User: What surface of the target does this binder cover? The target is a BolA/IbaG family iron-sulfur metabolism protein from Myxococcia, and the binder is a 92-residue minibinder.

Target: MSVHLTTYSGDINDAIRTAITAKLPDAVVEVGGGGGHWTLVVTSAAFAGQSMLASHRLVMAAIAHLMAGDGAPVHAVDKLTTRTP

Starting binder: QSYLEELIDIVNGLEAFYYNGYEDFVSKKQLDKLYDVTDKNENDMEKIVKELKKIVKDMKKFKEFKSEEAKKSYSQILKKSYDLIEKVEKSQ

Co-folded model of the target and the binder:
């Protein structure tokens, strides 16, 4: 496995994780995918009592700045899962 | 799986498209309205898809894409939206 070809998780993975934990300090974030198309599993107590839609909106709002514009490092979140601990 | 889960997938796609720079296709106001209608009527998919239909109608007025990726995203959003709308309307 070439580290260069199979690893999309460097600074972008950290940026996603940082953005989400800035909004949801207790969050545990699992990041998959790469090349602009990401899958996310976010676990946080903040989702308790929230609808699935409201939970997804919180995550999407947190990473919105990473999705901005042409060539954004997060072009799409192909799958988003939100969980309570 | 559920109609609500299918809607949420569409909404996530719409938000990504909006943030990618396609706010002419779907505005923040339209997205906020869809969120509001969905939250207030989560057991009434007919009300929700009525709002989704308005967004799709407005979105179709625009055809300029900066990339093939954006064009594919647009096509997927439309297909998923039409599929959900049809399912909800036929379940009457």
């Amino acid at each position: 496995m070439s580290v260069h070809l199979t690893t999309y998780s460097g600074d972008i993975n950290d940026a996603i994780r940082t953005a989400i934990t800035a909004k949801l300090p207790d969050a545990v974030v699992e990041v998959g995918g790469g090349g602009g198309h990401w899958t996310l599993v976010v676990t946080s107590a903040a989702f308790a009592g929230q609808s699935m839609l409201a939970s997804h909106r919180l995550v999407m709002a947190a990473i919105a700045h990473l999705m901005a514009g042409d060539g954004a490092p997060v072009h799409a979140v192909d799958k988003l899962t939100t969980r309570t601990p | 799986q559920s109609y609500l889960e299918e809607l949420i997938d569409i909404v996530n796609g719409l938000e990504a498209f909006y943030y990618n720079g396609y706010e002419d296709f779907v505005s923040k106001k339209q997205l906020d309205k869809l969120y509001d209608v969905t939250d207030k009527n989560e057991n009434d998919m007919e009300k929700i898809v009525k709002e989704l239909k308005k967004i799709v109608k407005d979105m179709k007025k625009f055809k300029e894409f900066k990339s093939e990726e954006a064009k594919k995203s647009y096509s997927q959003i439309l297909k998923k939206s039409y599929d959900l709308i049809e399912k909800v309307e036929k379940s009457q």

Advisor: It covers a helical face running from the target's M52 to M67, plus the following loop around H75. All structures and outcomes here are computed, not measured.

User: Y19K with Y35F: keep or toss, binding-wise?

Advisor: Toss; predicted binding worsens greatly. The binder's Y19, in helix 1, lies against the target's A64 and M67, while Y35, in helix 2, rests on the target's L53 and R57. The variant has no reliable pose. Lysine may suit that nonpolar patch poorly, but this pair cannot separate the two mutations.

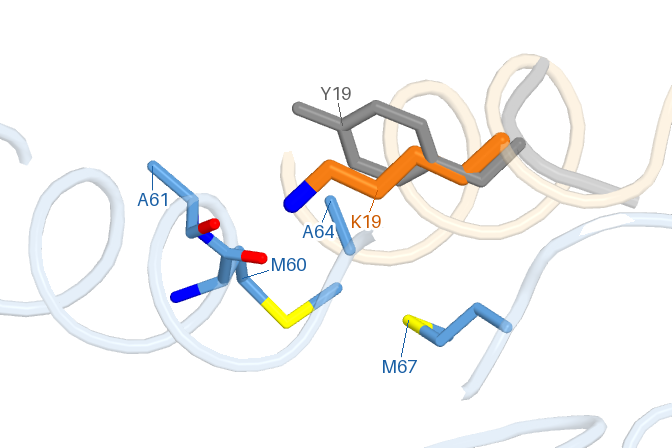
Y19K overlaid on the earlier pose near target M60, A61, A64 and M67, with the old side chain gray, the new orange and the target blue. These views use one predicted model apiece and draw its polar contacts as dashes; some don't hold up in repeat predictions, and the text doesn't count them.

User: Suppose Y19F alone were present. Would this become a poorer binder?

Advisor: No, a better one, as predicted. The ring keeps the target's A64 and M67, adds M60, and retains its backbone hydrogen bond to G69. Dropping the hydroxyl probably suits these greasy surroundings. This becomes the best design so far.

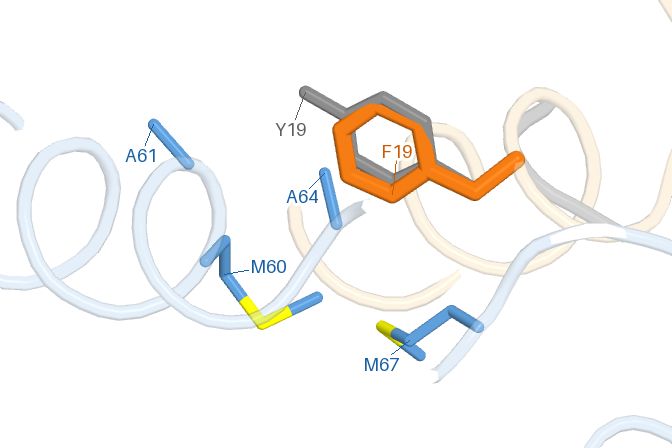
Y19F beside target M60, A61, A64 and M67.

User: Your verdict on N20A: a help, a hindrance, or neither?

Advisor: A large predicted hindrance. The binder's N20, in helix 1, hydrogen-bonds to the target's H75 and the backbone of M67 and D70. Alanine only grazes M67 through G69 there, and the binder's F19, Y22 and S67 also lose hydrogen bonds to that loop. Asparagine seems to anchor a polar network.

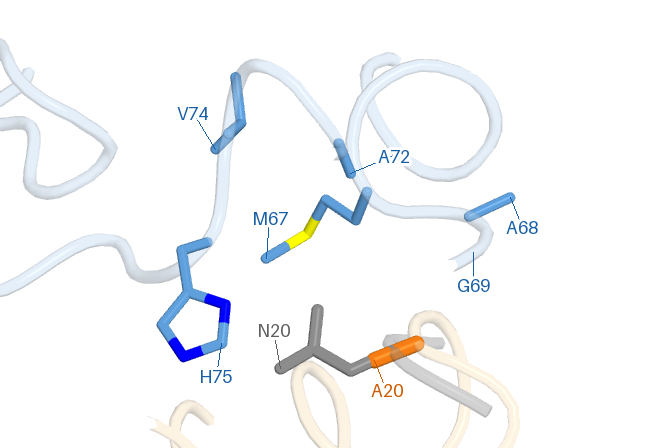
N20A beside target M67, A68, G69 and H75.

User: True or false: against the best design so far, Y35T would favor binding.

Advisor: False; it is predicted to disfavor binding strongly. Threonine still touches the target's L53 and R57, adding A54 and a hydrogen bond to R57. But contacts rearrange elsewhere, and helix 1 loses those with the target's M52 and G69 and its bond to H56. The smaller side chain may let the binder shift.

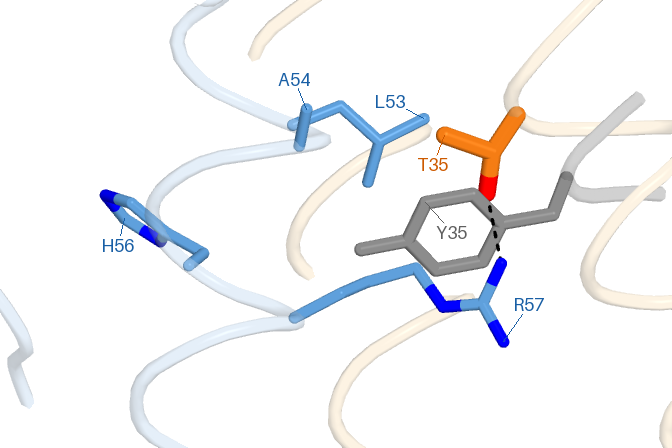
Y35T beside target L53, A54, H56 and R57.

User: Does E15P favor binding or disfavor it?

Advisor: It sharply disfavors predicted binding. The binder's E15 forms a salt bridge with the target's R57; with proline, no dependable pose emerges. Proline removes the charge and lacks the backbone NH a helix needs, so it probably also distorts helix 1.

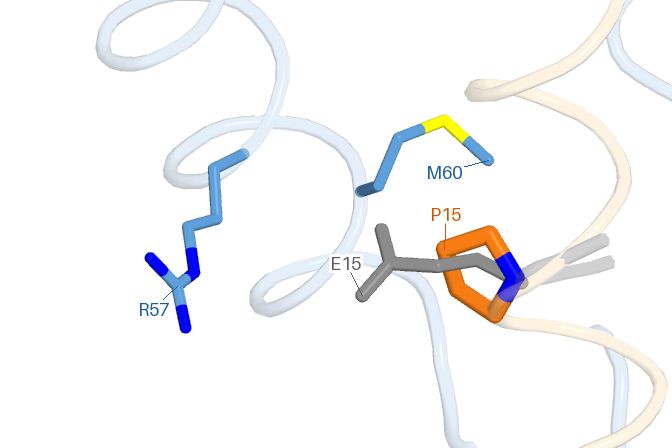
E15P with target R57 and M60.

User: How does D32P affect recognition of the target?

Advisor: Predicted recognition suffers badly. The binder's D32 also pairs with the target's R57, from helix 2, and again proline leaves the pose uncertain. Helix damage could matter as much as the lost charge.

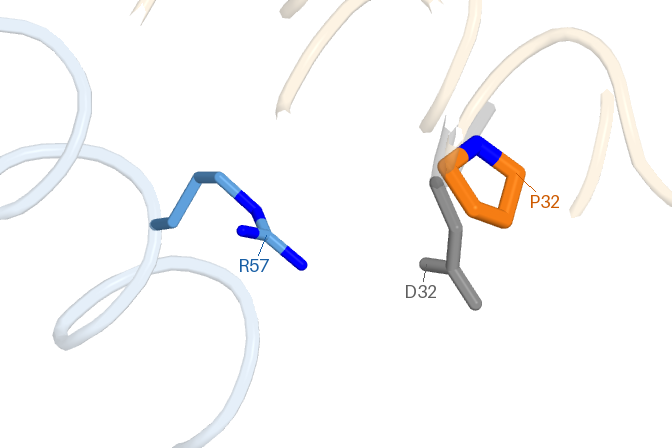
D32P with target R57.

User: S73R: keep or toss?

Advisor: Toss; modelled binding worsens. The binder's S73, in helix 4, hydrogen-bonds to the target's H75. Arginine instead bonds to that residue's backbone and lies against H37 and A76. The binder's N20 loses a bond to H75, and its backbone bonding along the loop shifts, suggesting that bulk disturbs the network.

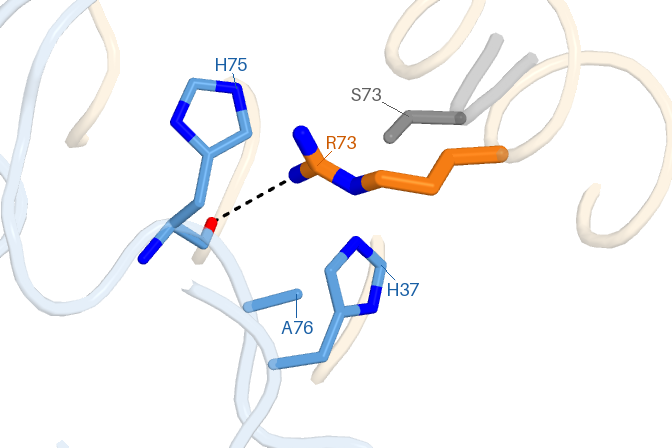
S73R beside target H37, H75 and A76.

User: Suppose Y35F came alone. Would the binder be poorer?

Advisor: Yes, poorer by prediction. Phenylalanine covers the target's L53 and R57 just as tyrosine does, so the contacts don't explain why the hydroxyl matters. The drop is smaller than when Y19K accompanies it, hinting that lysine adds harm.

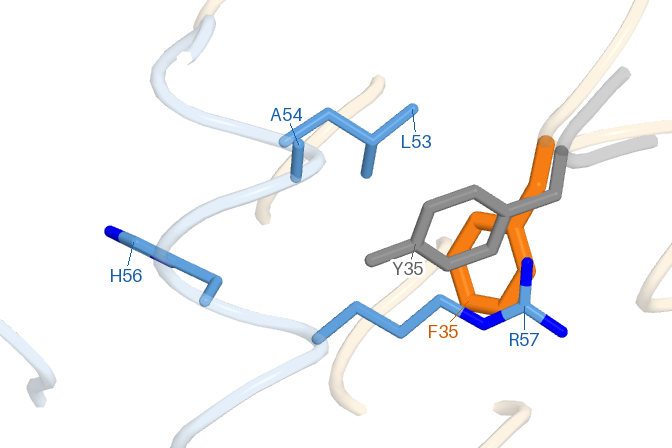
Y35F beside target L53, A54, H56 and R57.

User: Is Y35L a help, a hindrance, or neither?

Advisor: A major hindrance to computed binding. Leucine still meets the target's L53 and R57, but the binder's D32 loses its salt bridge to R57. Since threonine and leucine both fare worse than phenylalanine, a broad ring seems important, possibly for supporting the arginine.

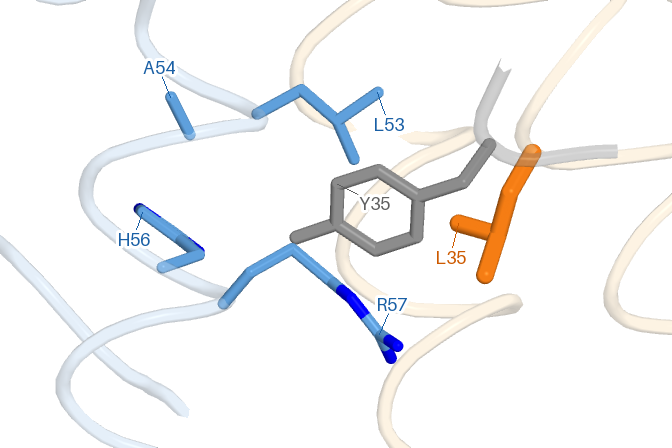
Y35L beside target L53, A54, H56 and R57.

User: True or false: N12D would favor binding.

Advisor: True, according to the prediction. In helix 1, aspartate keeps asparagine's hydrogen bond to the target's H56 and now also nestles against it. The binder's N20 gains a backbone bond to the target's G69. A carboxylate may be a stronger partner for histidine, especially with the target's R57 nearby. N12D joins Y19F in the best design so far.

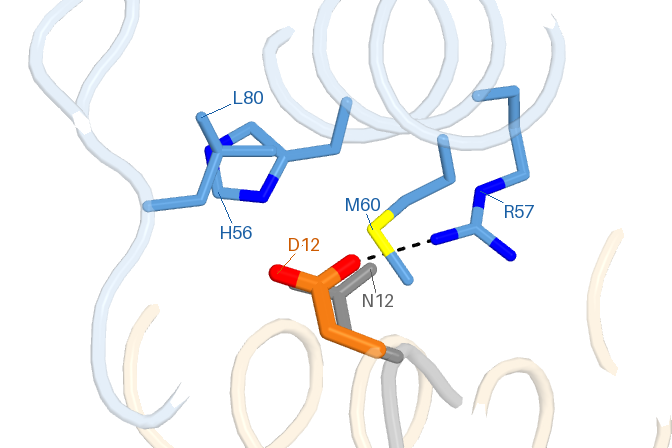
N12D beside target H56, R57, M60 and L80.

User: Do G13L and T38I together favor binding or disfavor it?

Advisor: They favor it, as modelled. In helix 1, glycine has no steady contact, while leucine brushes the target's A76, V77 and D78. In helix 2, isoleucine takes over threonine's contact with the target's L53. The binder's Q76 gains a hydrogen bond to the target's D78, though F19 loses M60 and N20 loses its G69 bond. Leucine may steady the helix and isoleucine offers a greasier surface, but neither can be credited alone. Both are carried forward.

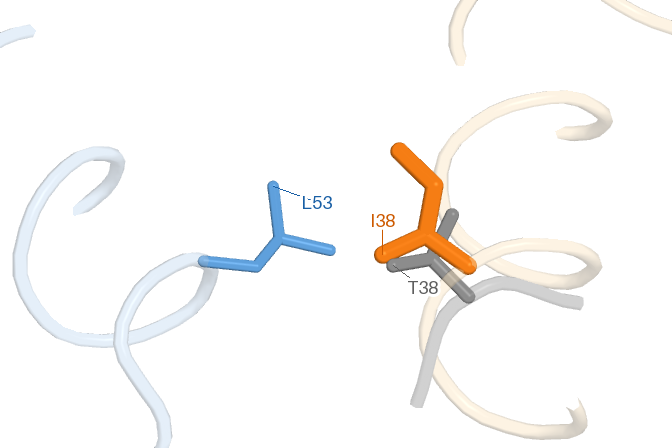
T38I beside target L53.

User: What does Q76R do to recognition?

Advisor: Predicted recognition looks essentially the same. In helix 4, arginine replaces glutamine's hydrogen bond to the target's D78 with a salt bridge and packing. Perhaps water competes enough to cancel the benefit. Glutamine stays.

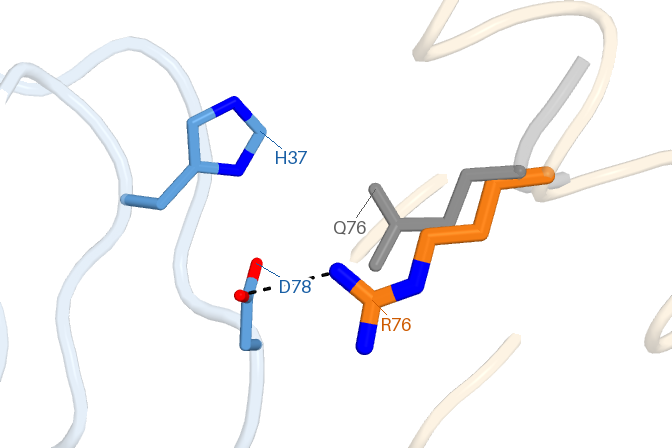
Q76R beside target H37 and D78.

User: E15K with A16Q: keep or toss?

Advisor: Toss; expected binding falls steeply. The binder's E15 pairs with the target's R57 and touches M60, whereas lysine sets like charges together. Next along helix 1, alanine touches the target's M67; glutamine also reaches M60, A76 and V77, bonding to V77's backbone. Helix 4 loses its hydrogen bonds to the target's H75 and D78. Repulsion and crowding are both plausible, and cannot be separated here.

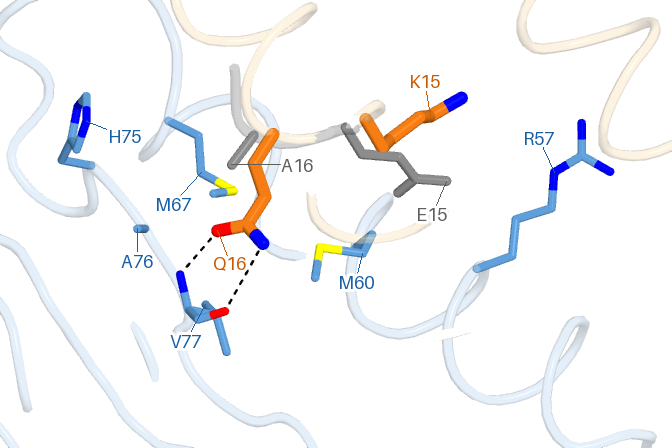
E15K and A16Q beside target R57, M60, M67, A76 and V77.

User: Suppose E69D were present. Would the binder be poorer?

Advisor: No, it is predicted to be about as good. In helix 4, either acid lies against the target's H75 and makes a backbone hydrogen bond to it, which may be why length matters little. Glutamate remains.

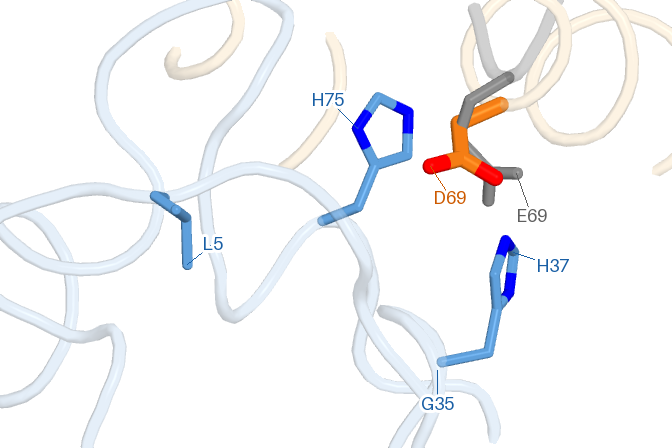
E69D beside target H37 and H75.

User: Your verdict on K66H?

Advisor: Neither help nor hindrance to predicted binding. The binder's K66, in a loop, rests on the target's D70, which histidine only skims. That contact appears to contribute little, and lysine is retained.

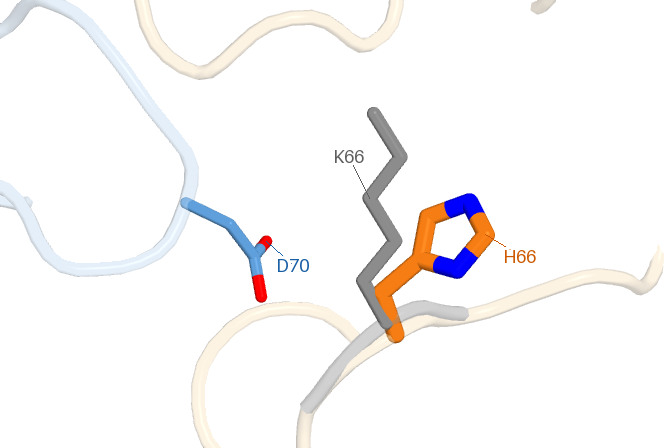
K66H beside target D70.

User: True or false: L13M would favor binding.

Advisor: False; computed binding is about unchanged. Leucine's light touch on the target's A76 through D78 gives way to no steady contact. The binder's F19 regains the target's M60, while Q76 loses its bond to D78. Position 13 seems peripheral, and leucine stays.

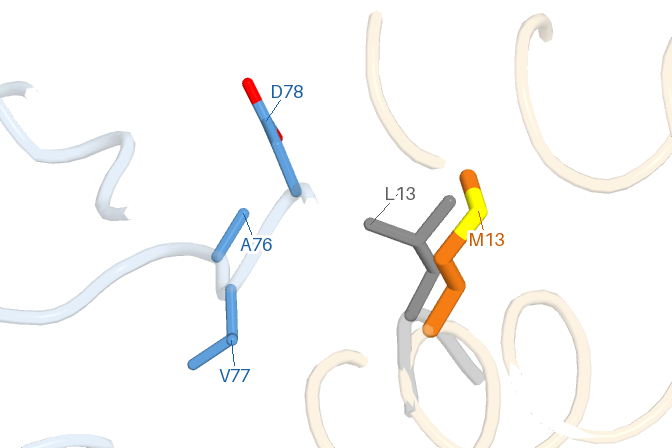
L13M near target A76, V77 and D78.

User: Which design comes out best overall?

Advisor: The one carrying N12D, G13L, Y19F and T38I. Its predicted binding is far better than the starting design's, and its interface is modelled with confidence.

Final binder: QSYLEELIDIVDLLEAFYFNGYEDFVSKKQLDKLYDVIDKNENDMEKIVKELKKIVKDMKKFKEFKSEEAKKSYSQILKKSYDLIEKVEKSQ

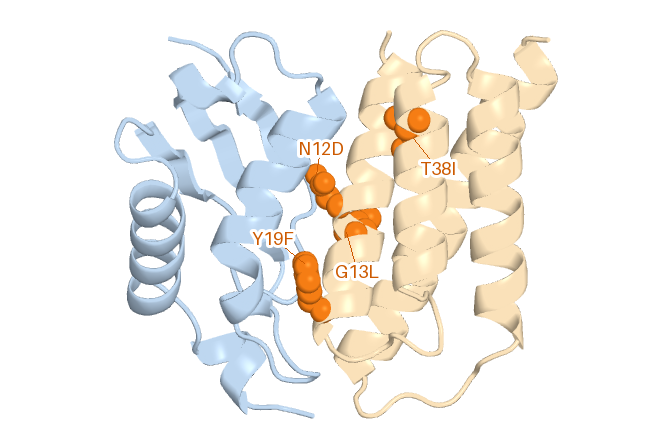
The final complex, with the target pale blue, the binder pale orange and the changed side chains as orange spheres.

User: So what does this target want from a binder?

Advisor: The predictions favor nonpolar cover for its helical face: phenylalanine at binder position 19 against the target's A64 and M67, and tyrosine at 35 across L53 and R57. The binder's I8 and I38 also cover L53, though I8 is untested and I38 is supported only together with L13.

They also favor aspartate at binder position 12 for the target's H56, glutamate at 15 for R57, and asparagine at 20 with serine at 73 for the H75 loop. Binder positions 13, 66, 69 and 76 tolerate the alternatives tried.

They argue against proline in the contacting helices, replacing the binder's Y35, trimming N20 to alanine, or putting arginine at 73. Lysine at 15 or 19 is suspect too, although each appears only alongside another mutation.